The starting design is an antibody Fv, modelled with its heavy-chain CDR-H3 lying along a strand of the target, phosphoribosylanthranilate isomerase from Acinetobacter baumannii. Computation, not experiment, supplies every structure and outcome here.

Target sequence: VAAGADAIGFVFFPPSPRHVTVEQAQELAQVIPPYVQMVGLFVNASATEIQDVLDCVPLDVLQLHGDETPEQCQEIARHCKRRWYK

Starting design: VH: QVQLQESGPGLVKPSETLSVTCTVSGGSVSSVFSKWGWIRQPPGKGLEWIGSITKSGYTYYNPSLKSRVTISVDTSKNQFSLKLSSVTAADTAVYYCARYQVVIEDGWIDFNLGERDHWGQGTLVTVSS VL: DIQMTQSPSTLSASVGDSVTITCRASQSINDELAWYQQKPGKAPKLLIYKASNLQSGVPSRFSGSGSGTEFTLTISSLQPDDFATYYCQQSYLKPLTFGQGTKLEIK

A model of the two together, with the target as the first chain:
């Protein structure tokens, strides 16, 4: 955490060994310096599922790493009010 | 310094439930920085990952064992446990508990890298009538 | 599941030799590969993580390389303490899986 990173990523994809629960991410976020951006990685999650995470974890950017179409990504971004990338 | 110690029954009869407990000392099973895992090794054979658990009880199971395995955590005793139901001779193995410590890897939170002392000593459980 | 295949299964060598053990993944695991050493009656000990990073306290005669599907562990100038069984493990996707092991025996 003290490595001086400009961004820290959390993986919300259960098959990944990097997967974190919302509770874990919430607690870990409390020890991350405020100048570090927080990225959430999702795979084929709905906008509602992503918003449920955002209600607990202050993610700055979404990484949409699944099969989401550009239209799906735009709808997620509109609903959740976050920037995104693939 | 965190230490892990398995304790188990030694011998279990076929069709019964195998139960092994890992006691954590020098650290807390409630640490947000850790996940707690189980791995087994049949005598003379290789290693098989069984699963892991978070402090809040969220579990990850190997699909090959999912129907028979339960991992649980007891924060009051600073322990986590493995139960494997309907055992056969094929479940005879040394059972290891392990800690998966959080690291930041290329900017990502990751629980896959361990410290060199993240495994217990192992406990042999034999399934025999 | 990602299958990890090690070769050879058994390797005979003498003190002072250099040996290479290979681990192959059934699909790309990027660099998410660890190497463990296990002596009889003991828990596995981590040697290498992320394919090439030496764990603290591990002698520099151990080295790892590879990415994707092909990985190697090299032990240069073998010492008596190095005769053990070696396992690779992938951590790219659950379930975490291990190679079947390579037993390094004294010739």
């Amino acid at each position: 955490v003290a490595a001086g990173a400009d961004a820290i990523g959390f993986v919300f994809f259960p098959p990944s060994p990097r997967h974190v629960t919302v509770e874990q991410a919430q607690e870990l976020a409390q020890v991350i310096p405020p100048y570090v951006q927080m990225v959430g990685l999702f795979v084929n999650a709905s906008a509602t599922e992503i918003q449920d995470v955002l209600d607990c974890v202050p993610l700055d950017v979404l990484q949409l790493h699944g099969d989401e179409t550009p239209e799906q990504c735009q709808e997620i971004a509109r609903h959740c009010k976050r920037r995104w990338y693939k | 310094q965190v230490q892990l110690q398995e304790s188990g029954p030694g011998l279990v009869k076929p069709s019964e439930t195998l139960s092994v407990t890992c006691t954590v000392s020098g650290g807390s099973v409630s640490s947000v920085f850790s996940k707690w895992g189980w791995i087994r090794q049949p005598p003379g054979k290789g290693l098989e990952w069984i699963g892991s658990i978070t402090k809040s009880g969220y579990t990850y199971y190997n699909p090959s064992l999912k129907s028979r395995v339960t991992i649980s955590v007891d924060t009051s005793k600073n322990q986590f446990s493995l139960k494997l139901s309907s055992v056969t001779a094929a479940d005879t193995a040394v059972y290891y508990c392990a800690r998966y410590q959080v690291v930041i890897e290329d900017g990502w939170i990751d629980f896959n890298l361990g410290e060199r002392d993240h495994w217990g000593q192992g406990t042999l459980v034999t399934v025999s009538s | 599941d990602i299958q990890m295949t090690q070769s050879p299964s058994t390797l005979s060598a003498s003190v002072g030799d250099s040996v290479t053990i290979t681990c192959r993944a059934s699909q790309s695991i990027n660099d998410e590969l660890a190497w463990y050493q296990q002596k009889p009656g003991k828990a596995p000990k981590l040697l290498i993580y992320k394919a090439s990073n030496l764990q603290s306290g591990v002698p520099s005669r151990f080295s790892g390389s590879g990415s994707g599907t092909e990985f190697t562990l090299t032990i240069s100038s073998l010492q008596p303490d190095d005769f053990a069984t070696y396992y690779c493990q992938q951590s790219y996707l659950k379930p975490l899986t291990f190679g079947q092991g390579t037993k390094l025996e004294i010739k």

Numbering runs sequentially along each chain, without an antibody scheme. Heavy-chain G107 and I109 make backbone hydrogen bonds with target G9, in that strand. CDR-H1 and CDR-H2 meet the target helix carrying E23, Q24, E27 and L28, and also reach target H19. The light chain faces the target loop from P14 to R18. Each step mutates the incumbent, the best design so far, and is compared with it.

## Step 1: CDR-H3 and CDR-L3

Q: Heavy-chain I109 packs against target I8 and F10, and light-chain L93 against target P15. What happens with I109→V and L93→S?

A: The ranking is about level, so the incumbent stays. V109 keeps the backbone bond to target G9 and the F10 contact but loses I8, while S93 only grazes target P17. Both shorter side chains seem tolerated, though their effects could offset each other.

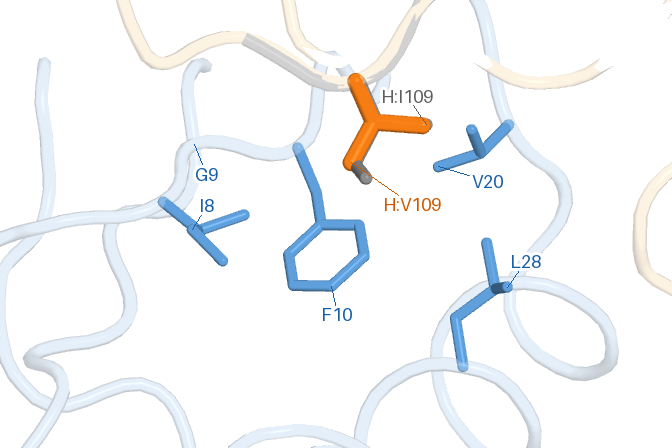
Heavy-chain I109→V beside target I8, G9 and F10, with the old side chain gray, the new one orange and target residues blue. The close-ups each come from a single predicted structure, whose polar contacts are dashed; some don't hold up in repeat predictions, and the text doesn't count them.

## Step 2: Three aromatic positions

Q: Heavy-chain Y58 rests on target H19 and T21, heavy-chain W108 on target G9, F10, V11, L41 and Q63, and heavy-chain F111 on target Q24. How do Y58→L, W108→V and F111→Y fare?

A: They rank far worse, and no reliable binding arrangement emerges. Losing the broad tryptophan ring is a plausible cause, but the three mutations cannot be separated.

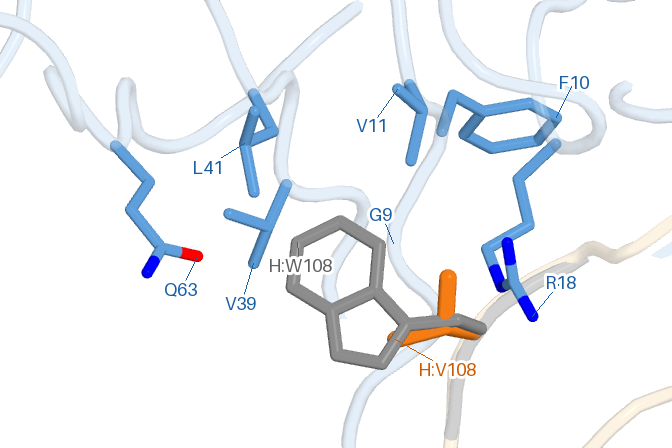
Heavy-chain W108→V with target G9, F10, V11, L41 and Q63.

## Step 3: Heavy-chain 111

Q: What does heavy-chain F111→V do alone, replacing the ring that touches target Q24?

A: This variant ranks far worse and cannot be placed confidently on the target. The modest original contact hardly explains that. Perhaps the large side chain also supports the shape of CDR-H3.

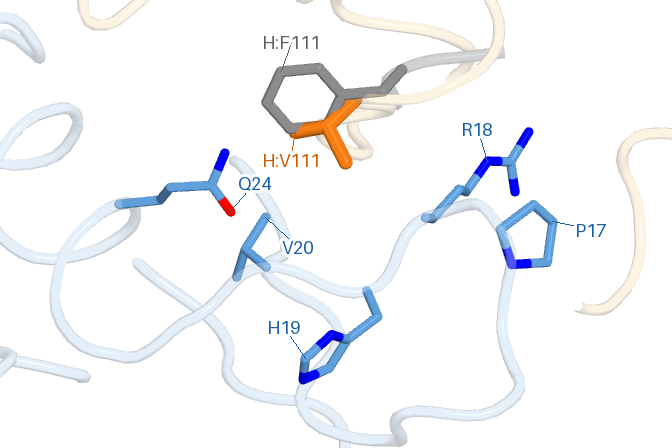
Heavy-chain F111→V near target V20 and Q24.

## Step 4: CDR-H2 and CDR-H3

Q: Heavy-chain Y58 covers target H19 and T21, and heavy-chain I109 lies against target I8 and F10. Where do Y58→N and I109→E lead?

A: To a far worse rank, with no dependable pose. Burying a carboxylate among nonpolar residues is probably costly, although the lost tyrosine ring may matter too.

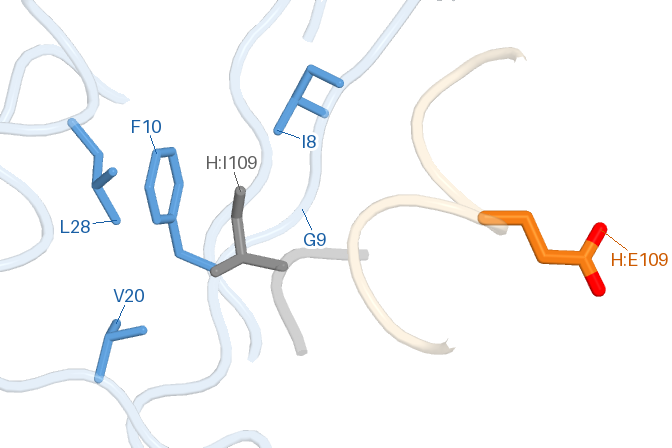
Heavy-chain I109→E, overlaid on the incumbent's pose, with target I8, G9 and F10.

## Step 5: Around the target loop

Q: Heavy-chain K35 hydrogen-bonds to the backbone of target H19, heavy-chain Y60 bonds to and packs against that histidine, and light-chain Y92 brushes target P17. What follows from K35→G, Y60→F and Y92→Q?

A: The trio ranks far worse, leaving the pose uncertain. Removing the lysine amine and the Y60 hydroxyl together may leave target H19 without its polar partners.

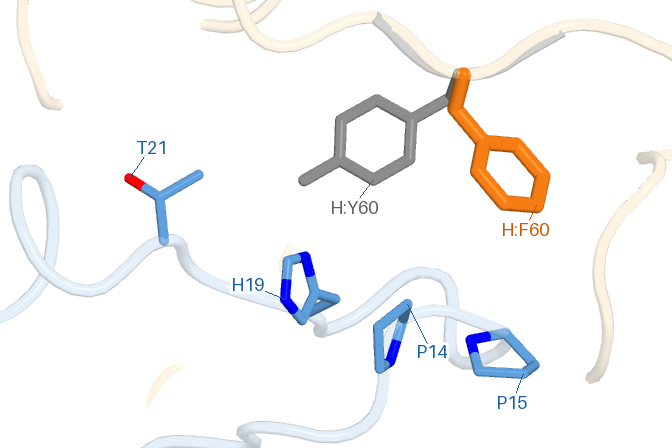
Heavy-chain Y60→F, overlaid on the incumbent's pose, with target P14, P15, H19 and T21.

## Step 6: Heavy-chain 108 and 112

Q: Heavy-chain W108 spans target G9, F10, V11, L41 and Q63, while heavy-chain N112 has no lasting target contact. What about W108→M and N112→G?

A: The pair ranks worse. M108 reaches only target G9 and L41, suggesting that a thin, flexible side chain cannot cover what the flat ring does. G112 still makes no steady contact but might loosen the loop.

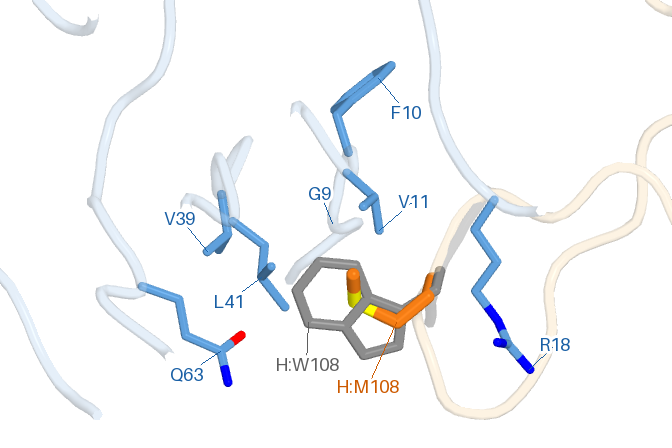
Heavy-chain W108→M with target G9, F10, V11, L41 and Q63.

## Step 7: Heavy-chain 33

Q: In CDR-H1, heavy-chain F33 leans on target L28. How does F33→L compare?

A: It ranks better and becomes the incumbent. L33 only skims L28, heavy-chain V32 trades target L28 for Q24, and heavy-chain T54 loses Q24. The loop may settle differently against the helix, but these contacts do not explain the gain.

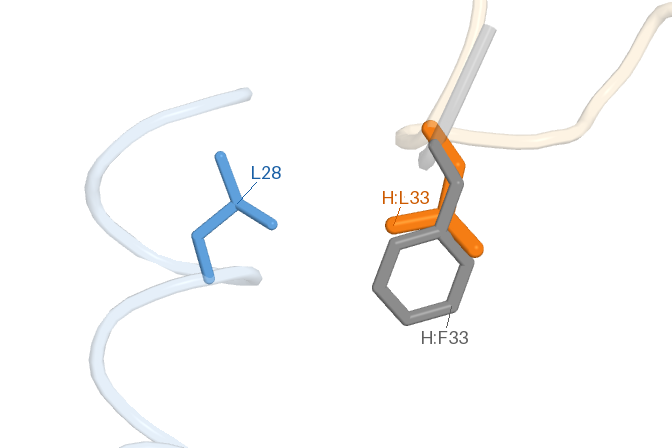
Heavy-chain F33→L beside target L28.

## Step 8: Heavy-chain 111 and light-chain 93

Q: Heavy-chain F111 now sits against target V20, and light-chain L93 against target P15. What comes of F111→T and L93→W?

A: A far worse rank, without a trustworthy pose. Threonine is small and branched like the valine of step 3, so position 111 could account for this, though the bulky tryptophan may contribute.

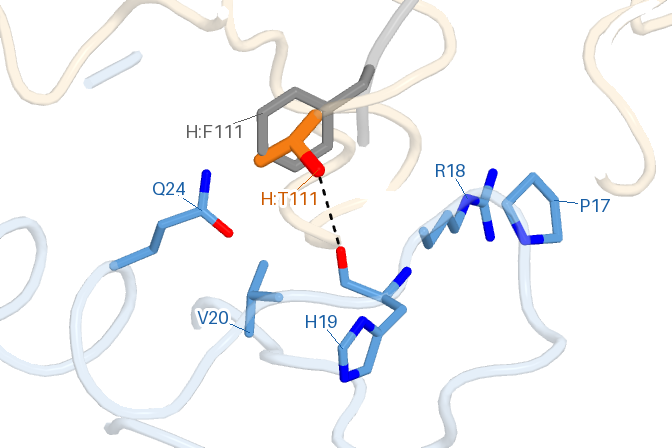
Heavy-chain F111→T near target V20 and Q24.

## Step 9: CDR-H3 and light-chain 94

Q: Heavy-chain V102 has no steady target contact, and heavy-chain I109 touches target I8, F10 and V20. Light-chain K94 hydrogen-bonds to the backbone of target P14, P15 and S16 and packs on P15 and P17. How do V102→L, I109→V and K94→Y rank?

A: Better, and all three carry forward. The longer L102 reaches target L28, while V109 gives up I8. Y94 keeps only the backbone bond to target P15 but lies along P15, S16 and P17, and heavy-chain K35 gains a bond to the P17 backbone. Added nonpolar packing probably helps, though no single mutation can take the credit.

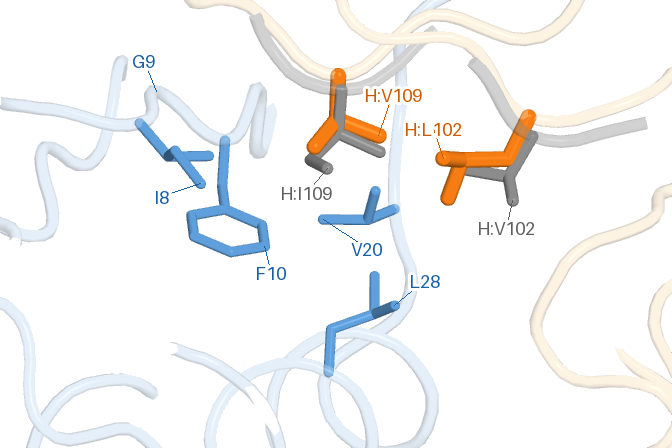
Heavy-chain I109→V and V102→L with target I8, F10, V20 and L28.

## Step 10: CDR-H2 and CDR-L3

Q: Heavy-chain K55 forms a salt bridge with target E27, heavy-chain Y60 holds target H19, and light-chain L93 touches target P15. What do K55→V, Y60→L and L93→V bring?

A: The design ranks far worse. V55 loses steady contact, L60 merely grazes target P14, and V93 hardly reaches target P17. Giving up both the salt bridge and the hold on H19 is the likely cost.

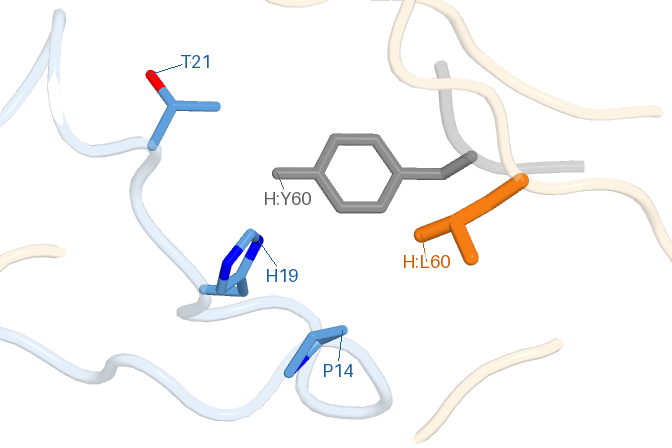
Heavy-chain Y60→L with target P14, H19 and T21.

## Step 11: Two rings

Q: Heavy-chain W108 covers target G9 to V11, L41 and Q63, and light-chain Y94 lines target P15 to P17. How do W108→L and Y94→I perform?

A: Together they rank worse. L108 touches only target G9 and R18, and I94 loses target S16. These aliphatic side chains seem to offer too little surface to replace the rings.

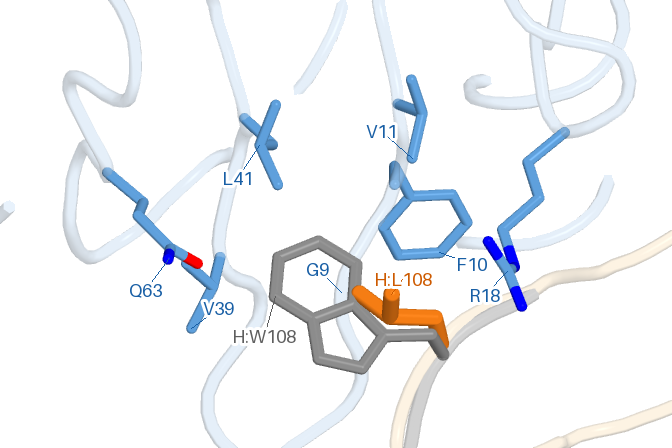
Heavy-chain W108→L with target G9, F10, V11, R18, L41 and Q63.

## Step 12: Partners of the target loop

Q: Heavy-chain K35 bonds to the backbone of target P17 and H19, heavy-chain D110 pairs with target R18, and light-chain Y94 lines target P15 to P17. What is the effect of K35→N, D110→W and Y94→E?

A: The rank is worse. N35 bonds to target Q24 instead, W110 touches R18 without a salt bridge, and E94 keeps its backbone bond to P15 but packs only on P17. Each change plausibly loosens the modelled grip on this loop.

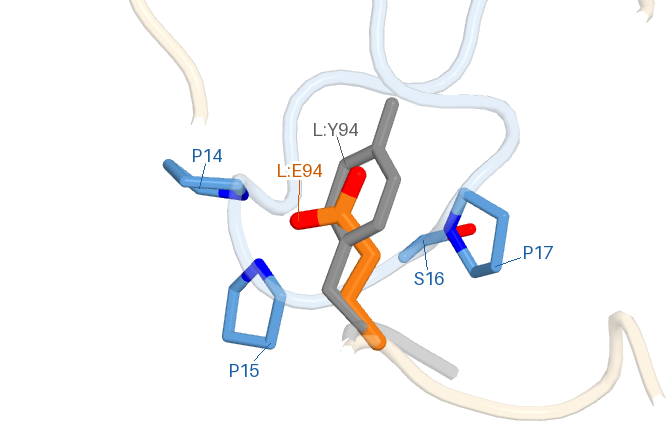
Heavy-chain Y60 aside, the view is of light-chain Y94→E with target P14, P15, S16 and P17.

## Step 13: Heavy-chain 114

Q: Heavy-chain G114, in CDR-H3, makes no regular target contact. Does G114→Q change anything?

A: The rank barely moves, and the incumbent stays. Q114 also stays clear of the target, which probably explains the indifference.

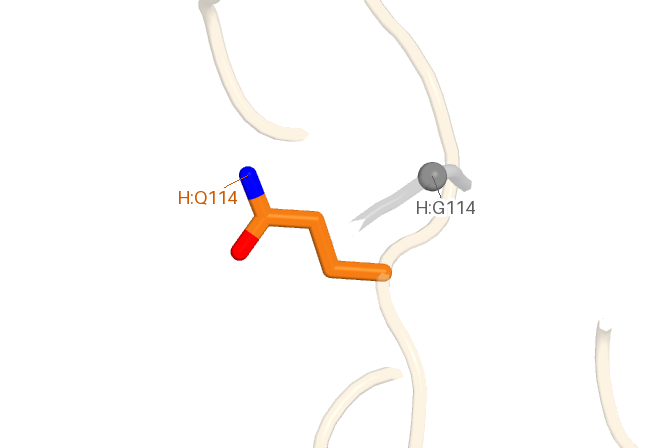
Heavy-chain G114→Q, with no target residue near enough to draw.

## Step 14: Light-chain 94

Q: Light-chain Y94 lies along target P15, S16 and P17. How does Y94→R fare alone?

A: Arginine ranks worse. It hydrogen-bonds to the backbone of target P14 and S16, as the original lysine did, but loses packing on P15 and S16. Heavy-chain K35 also loses its bond to target P17. This proline-rich loop appears to prefer a ring over extra hydrogen bonds.

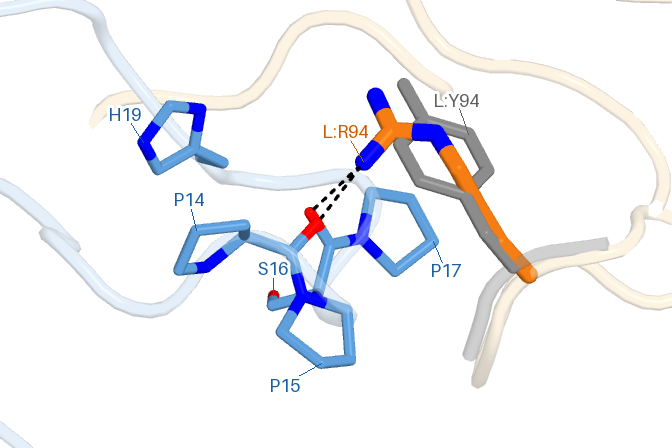
Light-chain Y94→R with target P14, P15, S16 and P17.

## Step 15: CDR-H1 and CDR-H3

Q: Heavy-chain S34 brushes target Q24, heavy-chain G107 bonds through its backbone to target G9, and heavy-chain F111 touches target V20. What happens with S34→H, G107→N and F111→K?

A: They rank worse. H34 and N107 keep the old contacts, but K111 moves to target P17, and target L28 meets heavy-chain V109 instead of L102. Losing the ring at 111 may disturb CDR-H3 packing, although the other mutations could share responsibility.

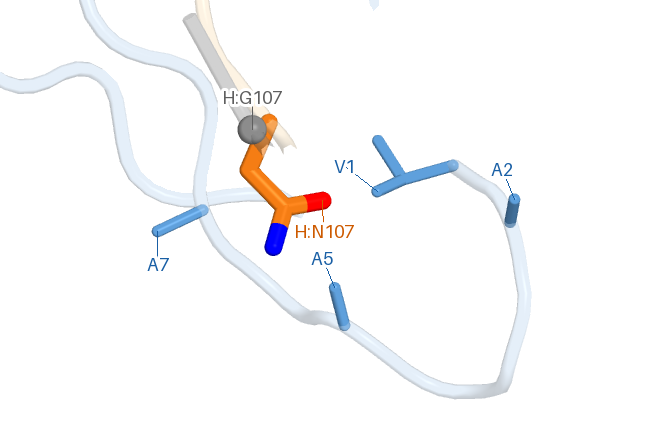
Heavy-chain G107→N with target V1, A2, A5 and A7.

## Step 16: Heavy-chain 33 and 116

Q: Heavy-chain L33 skims target L28, and heavy-chain R116 has no steady target contact. Where do L33→F and R116→D land?

A: This pair ranks better and becomes the incumbent. F33 packs on L28 again, heavy-chain V109 loses target V20, and D116 makes no steady contact. Since leucine wins in step 7, either the preference at 33 depends on neighbors such as heavy-chain L102, or the charge reversal helps indirectly. The contacts cannot decide.

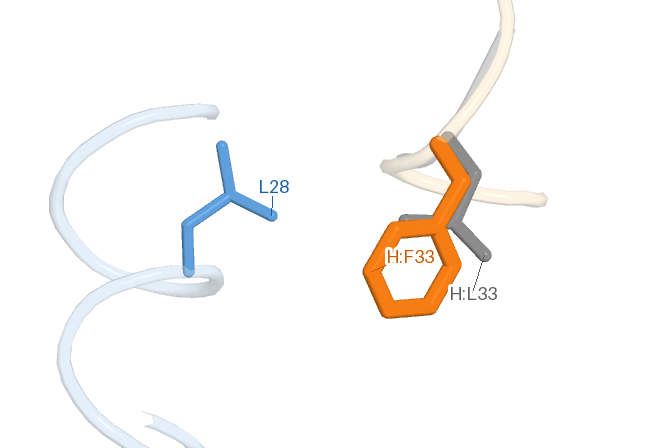
Heavy-chain L33→F beside target L28.

## Step 17: The light-chain 94 hydroxyl

Q: Light-chain Y94 packs along target P15 to P17 and bonds to P15 through its backbone. What does Y94→F do?

A: The two rank about equally, so tyrosine stays. F94 keeps the same contacts, suggesting that the ring matters and the hydroxyl adds little.

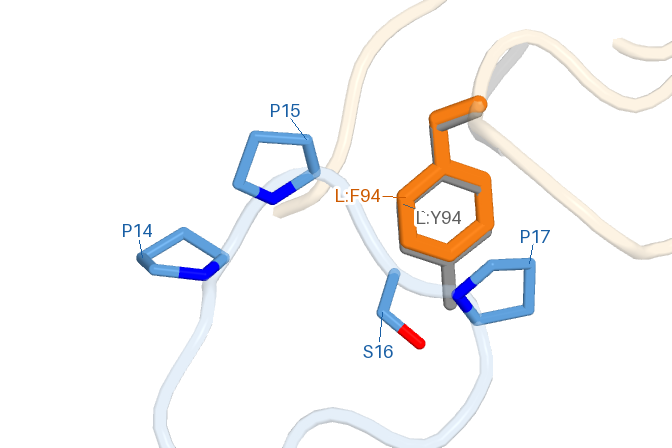
Light-chain Y94→F with target P14, P15, S16 and P17.

## The final design and its target

The best design comes from step 16. It carries heavy-chain V102→L, I109→V and R116→D and light-chain K94→Y, with heavy-chain F33 restored. It ranks far better than the start, and its predicted interface is confident.

Final design: VH: QVQLQESGPGLVKPSETLSVTCTVSGGSVSSVFSKWGWIRQPPGKGLEWIGSITKSGYTYYNPSLKSRVTISVDTSKNQFSLKLSSVTAADTAVYYCARYQLVIEDGWVDFNLGEDDHWGQGTLVTVSS VL: DIQMTQSPSTLSASVGDSVTITCRASQSINDELAWYQQKPGKAPKLLIYKASNLQSGVPSRFSGSGSGTEFTLTISSLQPDDFATYYCQQSYLYPLTFGQGTKLEIK

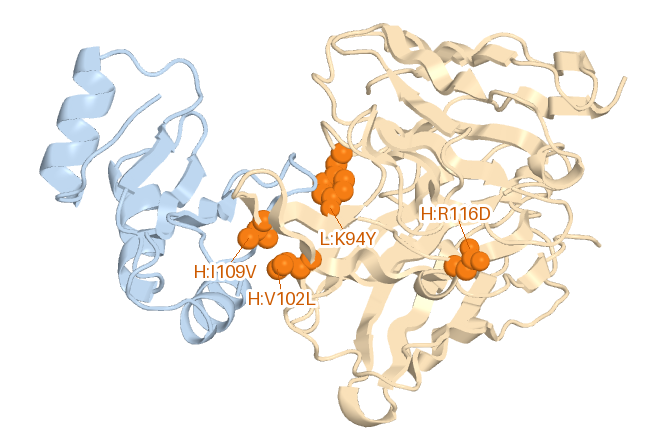
The whole final complex, with the target pale blue, the binder pale orange and side chains that differ from the start as orange spheres.

Along the target strand, the predictions favor backbone pairing with G9 through heavy-chain 107 and 109, a broad tryptophan at heavy-chain 108, and valine or isoleucine at 109. Phenylalanine is favored at heavy-chain 111, beside target V20. At the helix, they favor nonpolar heavy-chain 32, 33 and 102 around target L28, and heavy-chain K55 opposite target E27.

On the target loop, they favor tyrosine or phenylalanine at light-chain 94 against the prolines, heavy-chain K35, Y58 and Y60 around H19, and acidic heavy-chain D110 and light-chain E32 beside R18.

The predictions most directly disfavor valine at heavy-chain 111 and arginine at light-chain 94. With less certainty, because the mutations come in groups, they also argue against shrinking heavy-chain W108, placing a charge at heavy-chain 109, or removing the partners of target H19, R18 and E27.